Client: The target is a DUF2171 domain-containing protein from Myxococcota.

Target sequence: MQVGDQVYLKEGGTMFGAVRAVHAHGLQIYVENSGDFDVKAEAVAAVHDGKVLLNPEKLGPALRTAISHAHRAEEAR

Starting antibody Fv: VH: QVQLVQSGGEVKKPGASVKVSCKASGYTVTDIGISWVRQAPGQGLEWMGWIYFNSGLTNYEQKFQGRVTMTTDTSTGTAYMELRSLTSDDTAVYYCARLMTTDDYDVWESGMDVWGQGTTVTVSS VL: DIQLTQSPDSLAVSLGERATINCKSSQSLLYDNDGKNYLAWYQQKPGQPPKLLIYWASTRESGVPDRFSGSGSGTDFTLTISSLQAEDVAVYYCQQDLELPFTFGGGTKVDIK

Structure prediction before any mutation:
């Protein structure tokens, strides 16, 4: 898991951000249109080939909202 | 009620490998992180790395890169640390320790709150 | 890597008196986003694993007696035992977990004078 890895909620899903930093207990991610969020390592479901998958059940409400805003066309309403 | 129980002590020759187990009990292990920390005789504590059960995500201290492999078996709740190419400098007590967890999504945890009993590894010629 | 320097290396304190242990970090342990200092304190008795006493510099772990307290911020931290008991004879370690790799101080041995 490295800075710049692409961030997803599921295999084959749409990228919503990238890894900004790796911390002792998790990572900081950039979320498109919303800025930076801290994510605990326990919320990481898988890491492979420059991709980080997050478990949405382990994410807080603010981050889940930010992810929905990363796909603004779907949220414009 | 949370316990980490480690495998028994081992005596090894230089150049061999050792694999220490750490069985977690008293909780669901799917989302926990385990650090491995060693202590040479009469010396301080040295962090080796951590692993998370659910993702298999690891981070190794640079000095152990290439010699250490940490794995988990989520079906048994057991973490493993394998150290290869042993030398006498690897003689130590090896601990596993649970990384603290909280339900607060916005705050990093600090500290290792549950420790195994330690596994003595002796490397002698 | 973040280096931690503990002082003193050892100290002897009379029963019931105050013991003070210092830990200095080579860089700030304050995480601006949450305002917490990522420093922990451990107690280790001979033949036993370390035991967590304090995390986030000043938060006492459950079951740790009130006589143990942590203070400090940034680079300078202190563990205080307000009234030393016989069972407090141990080696004490500070540890940072702001950045990988996790690092420990060299330890401070506390004995009864």
């Amino acid at each position: 898991m490295q800075v710049g890895d692409q961030v997803y909620l599921k295999e084959g899903g749409t990228m919503f951000g990238a890894v900004r930093a790796v911390h002792a207990h998790g990572l900081q991610i950039y979320v498109e249109n919303s800025g930076d969020f801290d994510v605990k390592a326990e919320a990481v479901a898988a890491v492979h080939d420059g991709k980080v998958l997050l478990n949405p059940e382990k994410l807080g409400p603010a981050l889940r909202t930010a992810i929905s805003h990363a796909h603004r066309a779907e949220e414009a309403r | 009620q949370v316990q980490l129980v480690q495998s028994g002590g081992e005596v090894k020759k230089p150049g061999a490998s050792v694999k220490v187990s750490c069985k977690a009990s008293g909780y669901t292990v799917t989302d926990i992180g385990i650090s491995w920390v060693r202590q040479a005789p009469g010396q301080g504590l040295e962090w080796m790395g951590w692993i998370y059960f659910n993702s298999g995500l690891t981070n190794y201290e640079q000095k152990f890169q290439g010699r250490v492999t940490m794995t988990t078996d989520t079906s048994t709740g057991t973490a493993y640390m394998e150290l290869r190419s042993l030398t006498s400098d690897d003689t130590a007590v090896y601990y596993c320790a649970r990384l603290m967890t909280t339900d607060d999504y916005d705050v990093w945890e600090s500290g290792m709150d549950v420790w195994g009993q330690g596994t003595t590894v002796t490397v002698s010629s | 890597d973040i280096q931690l320097t503990q002082s003193p290396d050892s100290l002897a304190v009379s029963l019931g008196e105050r013991a003070t242990i210092n830990c200095k970090s080579s860089q700030s342990l304050l995480y601006d986003n949450d305002g917490k200092n990522y420093l922990a304190w451990y107690q280790q008795k001979p033949g036993q694993p370390p035991k967590l006493l304090i995390y986030w510099a000043s938060t006492r772990e459950s079951g740790v007696p009130d006589r143990f307290s942590g203070s400090g911020s940034g680079t300078d931290f202190t563990l205080t035992i307000s009234s030393l008991q016989a069972e407090d004879v141990a080696v004490y370690y500070c540890q940072q977990d702001l950045e990988l790799p996790f690092t420990f101080g060299g330890g401070t041995k506390v004995d009864i004078k």

Consultant: Every structure and outcome here is a computed prediction, with no binding measured in an assay.

Client: Numbering sequentially along each chain, what do heavy T102N and E109D do in CDR-H3?

Consultant: They are predicted to be beneficial, and this candidate becomes the working design. Heavy N102 keeps the hydrogen bonds to target K40, while heavy D109 keeps the salt bridge to it and stays near the like-charged target E42. Heavy T101 now packs against E42. The shorter acid may fit more comfortably, but neither mutation is tested alone.

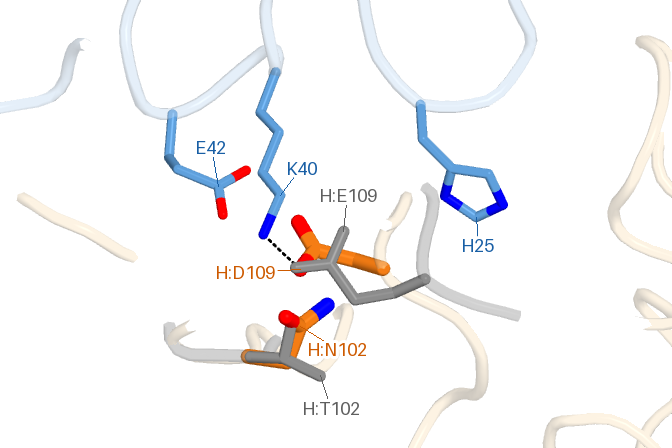
Heavy E109D and T102N by target H25, K40 and E42, with old side chains gray, new ones orange and target residues blue. Here and below, any dashes link polar atoms that lie close in one sampled model; the text goes by what most predictions agree on, which may be fewer bonds.

Client: What about heavy D104Y and D109Y, in the same loop?

Consultant: Predicted binding is weaker. Position 104 still hydrogen-bonds to target K40 through its backbone, but uncharged heavy Y109 gives up the salt bridge and packing there. CDR-H2 also loses contacts with target M1, A24 and V44, so the bulky rings may shift the fit.

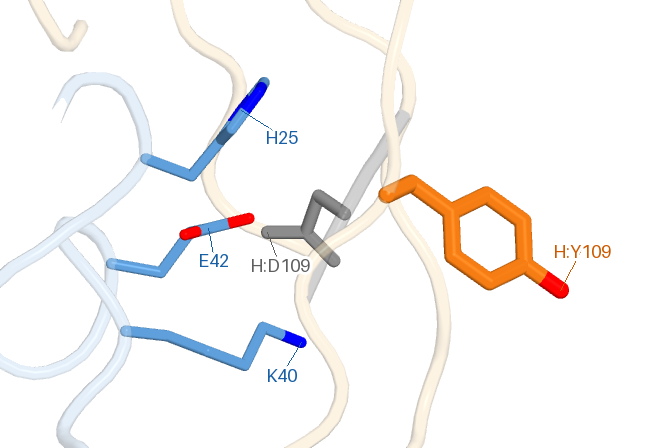
Heavy D109Y with target H25, K40 and E42.

Client: And heavy Y105L with S110A, also in CDR-H3?

Consultant: The pair is predicted to be neutral, so the working design stands. Leucine covers target K58, L59 and G60 as tyrosine does, missing only P61, which suggests the ring is dispensable. Heavy 110 only grazes target H25 either way.

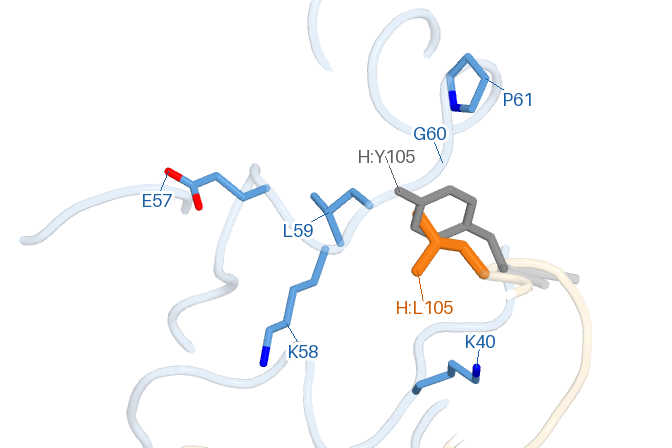
Heavy Y105L beside target K40 and E57 through P61.

Client: How do heavy Y52D and L57G fare in CDR-H2?

Consultant: They are predicted to be strongly deleterious, and no reliable binding arrangement emerges. In the working design, heavy Y52 rests on target A41 and E42, and heavy L57 on target M1, A41, V44 and V47. The mutations probably strip cover from this largely nonpolar patch while bringing an acid near E42.

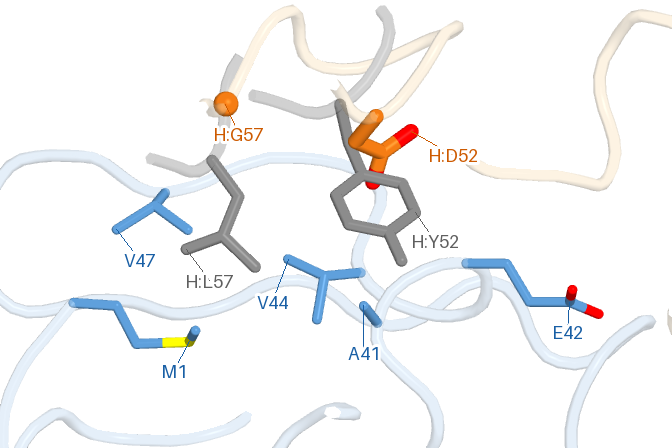
Heavy L57G and Y52D with target M1, A41, E42, V44 and V47.

Client: Suppose we combine heavy D104T with light L100F in CDR-L3?

Consultant: That candidate is predicted to bind much worse. Both positions keep their contacts, heavy 104 with target K40 and light 100 with target A24. Elsewhere, heavy W50, T101 and V107 lose contacts with target A24, E42 and K40, respectively. The larger ring could displace its neighbors, though the threonine may also contribute.

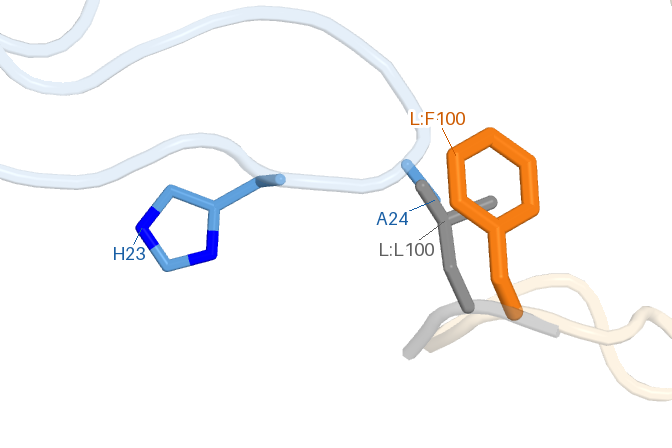
Light L100F with target H23 and A24.

Client: What happens with heavy L57P and S110D?

Consultant: They are expected to reduce affinity sharply, with no dependable placement on the target. Proline replaces the leucine on the nonpolar patch and could distort CDR-H2. Aspartate adds charge beside heavy D109, where serine hardly reaches target H25. Either could be responsible.

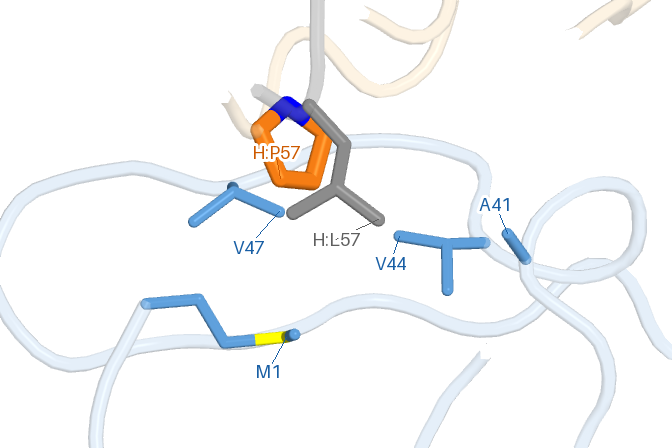
Heavy L57P laid onto the earlier design's pose, with target M1, A41, V44 and V47.

Client: How about light Y31D in CDR-L1 and light D97A in CDR-L3?

Consultant: Predicted binding is far weaker. Light Y31 hydrogen-bonds to target D38, whereas aspartate makes no lasting contact and may be repelled by that acid. Light A97 keeps the backbone hydrogen bond to target H25 but loses the packing against it.

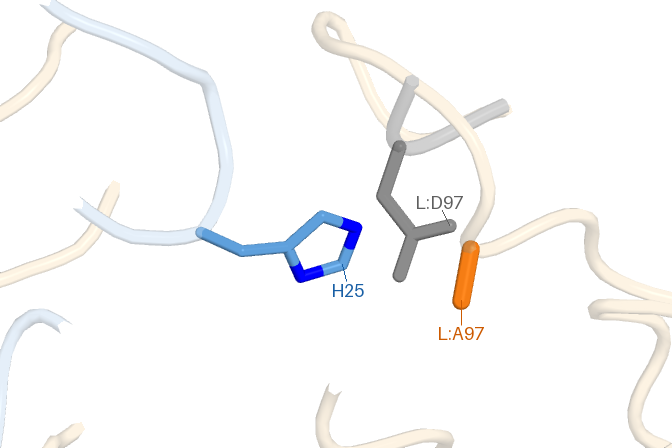
Light D97A with target H25.

Client: What do you make of heavy S55F in CDR-H2 with heavy Y105F?

Consultant: This candidate underperforms in silico. Heavy F55 touches target V44 and A45 just as serine does. Heavy F105 loses target P61, but so does leucine in the earlier neutral candidate. That casts some suspicion on bulk at 55, although the contacts do not settle it.

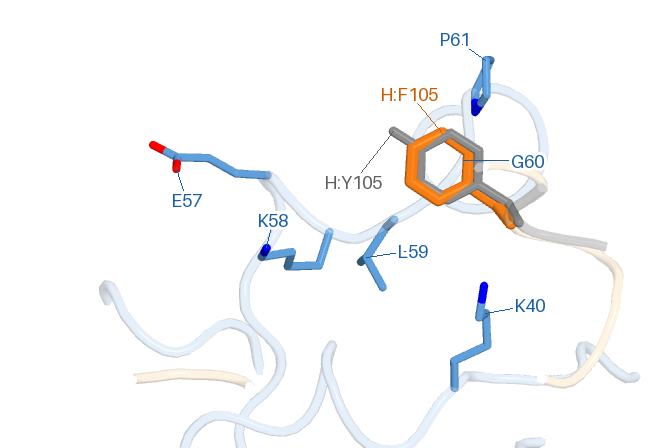
Heavy Y105F beside target K40 and E57 through P61.

Client: And heavy T101K in CDR-H3 with light D97N?

Consultant: Together they are predicted to be highly deleterious, leaving the complex too uncertain to read. Heavy T101 normally sits against target E42, and light D97 against target H25. Lysine might complement E42, but it may be too long or too near target K40. Losing the light-chain acid could matter too.

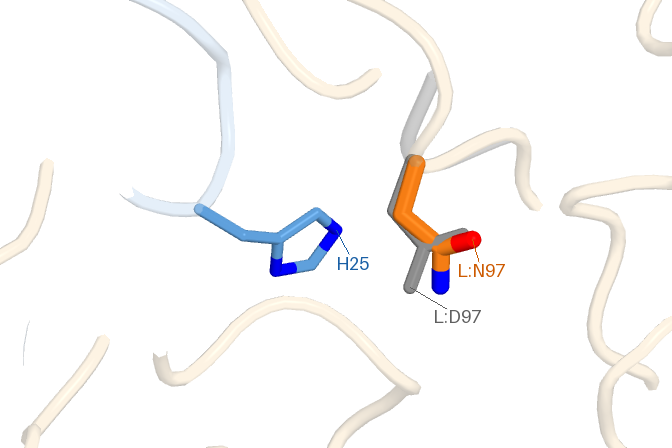
Light D97N laid onto the earlier design's pose, with target H25.

Client: What about heavy D31N in CDR-H1 and heavy L57N, plus light Y31V and Y38H in CDR-L1?

Consultant: The set is predicted to bind far worse, without a trustworthy pose. It removes heavy D31's charge opposite target K58, puts a polar group on the nonpolar patch, and deletes the hydroxyl that light Y31 offers target D38. Light Y38 only skims target H25 to begin with. The blame cannot be divided.

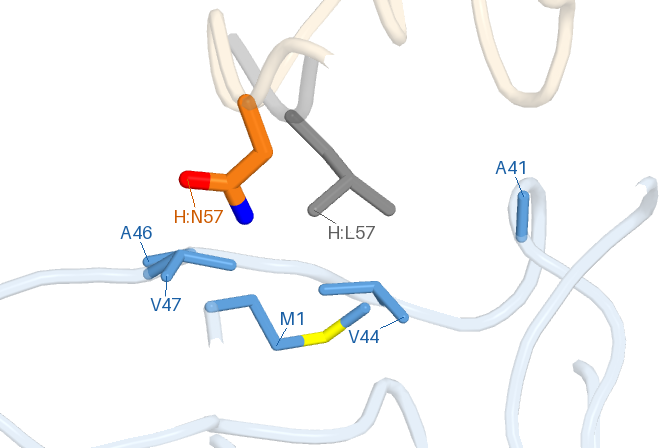
Heavy L57N laid onto the earlier design's pose, with target M1, A41, V44, A46 and V47.

Client: How does heavy Y105P do with light F102M in CDR-L3?

Consultant: The pair is expected to enhance affinity and joins the working design. Proline touches only target L59 and G60, while methionine keeps phenylalanine's packing on target A24 and H25. Heavy N54, L99 and W108 gain contacts with target V44, H25 and L27, respectively, although some hydrogen bonding to target K40 disappears. Proline may steady CDR-H3, or flexible methionine may settle better.

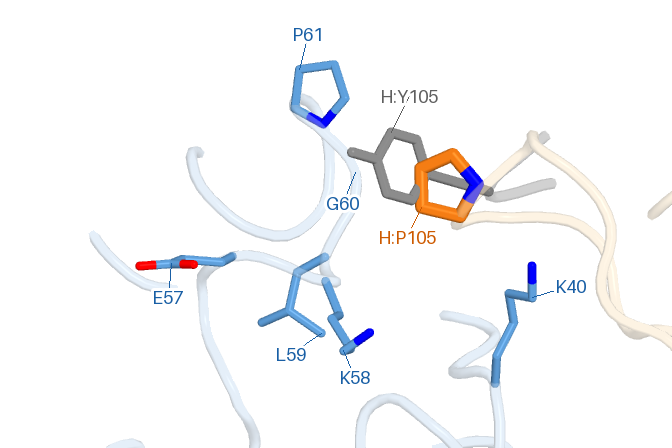
Heavy Y105P beside target K40 and E57 through P61.

Client: What follows from heavy V107S in CDR-H3 and light L98I in CDR-L3?

Consultant: Predicted binding weakens. Heavy S107 gains a backbone hydrogen bond to target K40, which valine scarcely touches. Light I98 keeps its bond to target H23 but loses the backbone pairing with target A24, and the new heavy N54 and L99 contacts vanish. Isoleucine's branching near the backbone may disturb the loop.

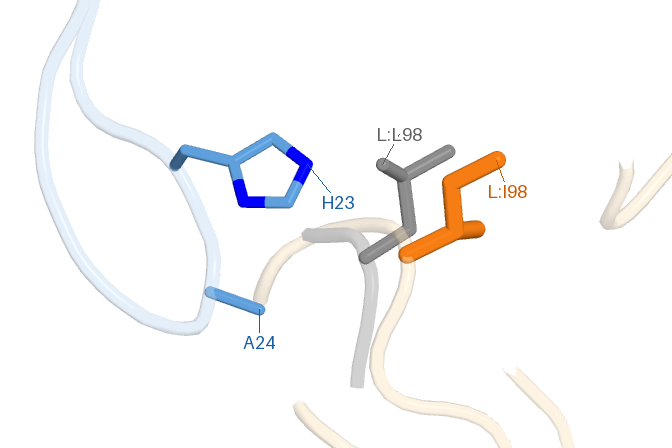
Light L98I with target H23 and A24.

Client: And heavy L57I with light Y31R?

Consultant: They are predicted to be deleterious. Arginine replaces tyrosine's hydrogen bond to target D38 with a salt bridge, and isoleucine trades target M1 for V44 while keeping V47. However, heavy W108 loses its packing on target L27 and its bond to the target V39 backbone. Matching charges apparently does not make up for the altered fit.

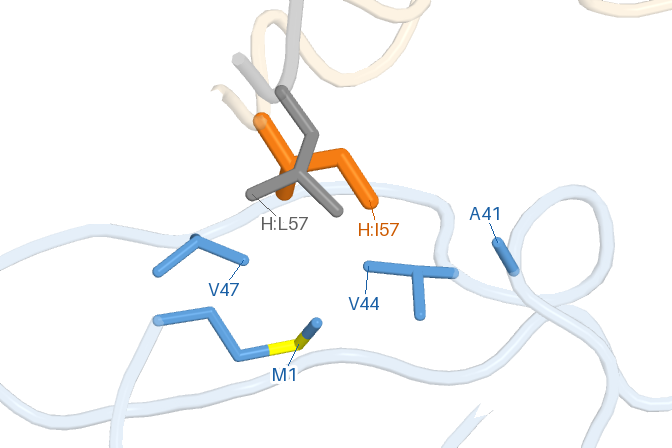
Heavy L57I with target M1, A41, V44 and V47.

Client: What about heavy T101S with heavy D109E?

Consultant: Predicted binding is about the same, and neither is kept. Serine hydrogen-bonds to target E42, which threonine now only brushes. Glutamate bonds to target H25 through its backbone and is no longer near E42, but loses the salt bridge to target K40. Gains and losses may cancel.

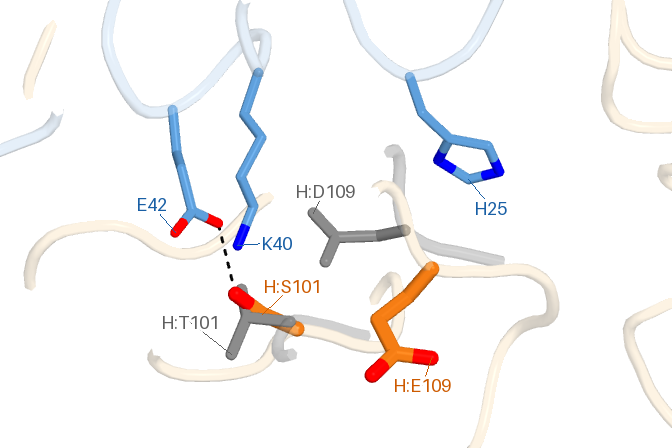
Heavy D109E and T101S with target H25, K40 and E42.

Client: What of heavy D31P and I32V in CDR-H1, with heavy T101S and V107I?

Consultant: This candidate outperforms in silico and becomes the working design. Proline gives up the salt bridge to target K58, but heavy V32 packs on target E42, where isoleucine has no stable contact. Heavy S101 again hydrogen-bonds to E42, and heavy 107 stays marginal to target K40. Closer engagement of E42 plausibly helps, though no single mutation can take the credit.

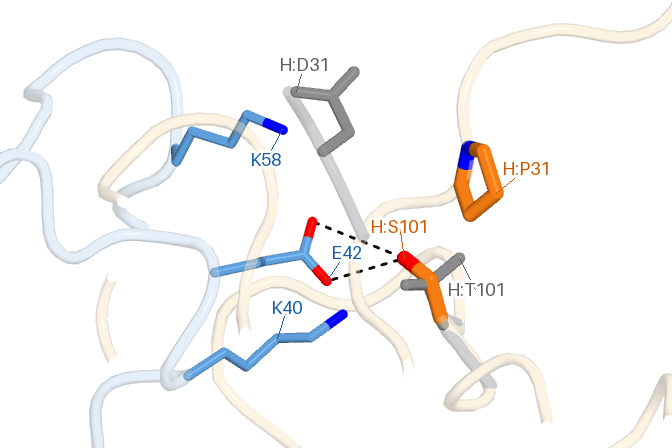
Heavy T101S and D31P with target K40, E42 and K58.

Client: Which design is best overall?

Consultant: That last one, which is predicted to bind far better than the start and has a confidently modelled interface. It carries heavy D31P, I32V, T101S, T102N, Y105P, V107I and E109D, plus light F102M.

Final sequence: VH: QVQLVQSGGEVKKPGASVKVSCKASGYTVTPVGISWVRQAPGQGLEWMGWIYFNSGLTNYEQKFQGRVTMTTDTSTGTAYMELRSLTSDDTAVYYCARLMSNDDPDIWDSGMDVWGQGTTVTVSS VL: DIQLTQSPDSLAVSLGERATINCKSSQSLLYDNDGKNYLAWYQQKPGQPPKLLIYWASTRESGVPDRFSGSGSGTDFTLTISSLQAEDVAVYYCQQDLELPMTFGGGTKVDIK

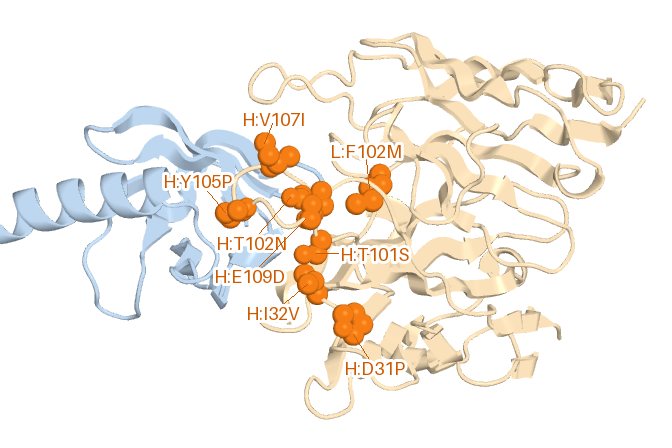
The whole final complex, with the target pale blue, the binder pale orange and side chains that differ from the start as orange spheres.

Client: So what does this target want from a binder?

Consultant: The predictions favor a large aromatic at heavy 108, where tryptophan, never varied here, spans target H23, G26, L27, D38 and K40. Around target K40 and E42, they favor compact residues: heavy V32 for packing, S101 and N102 for hydrogen bonds, and an acid at 109. Heavy Y52 and L57 suit the surface around target A41 and M1.

On the light chain, they favor Y31 as a hydrogen-bond donor to target D38, D97 against target H25, and nonpolar L98, L100 and M102 along target H23 to H25. The salt bridge to target K58 and the ring at heavy 105 appear dispensable, with proline accepted at both heavy 31 and 105.

The predictions disfavor replacing heavy L57 or light Y31 or D97, putting lysine at heavy 101, and adding rings at heavy 55, 104 or 109 or light 100. Since every mutation comes with others, each of those warnings rests on combinations.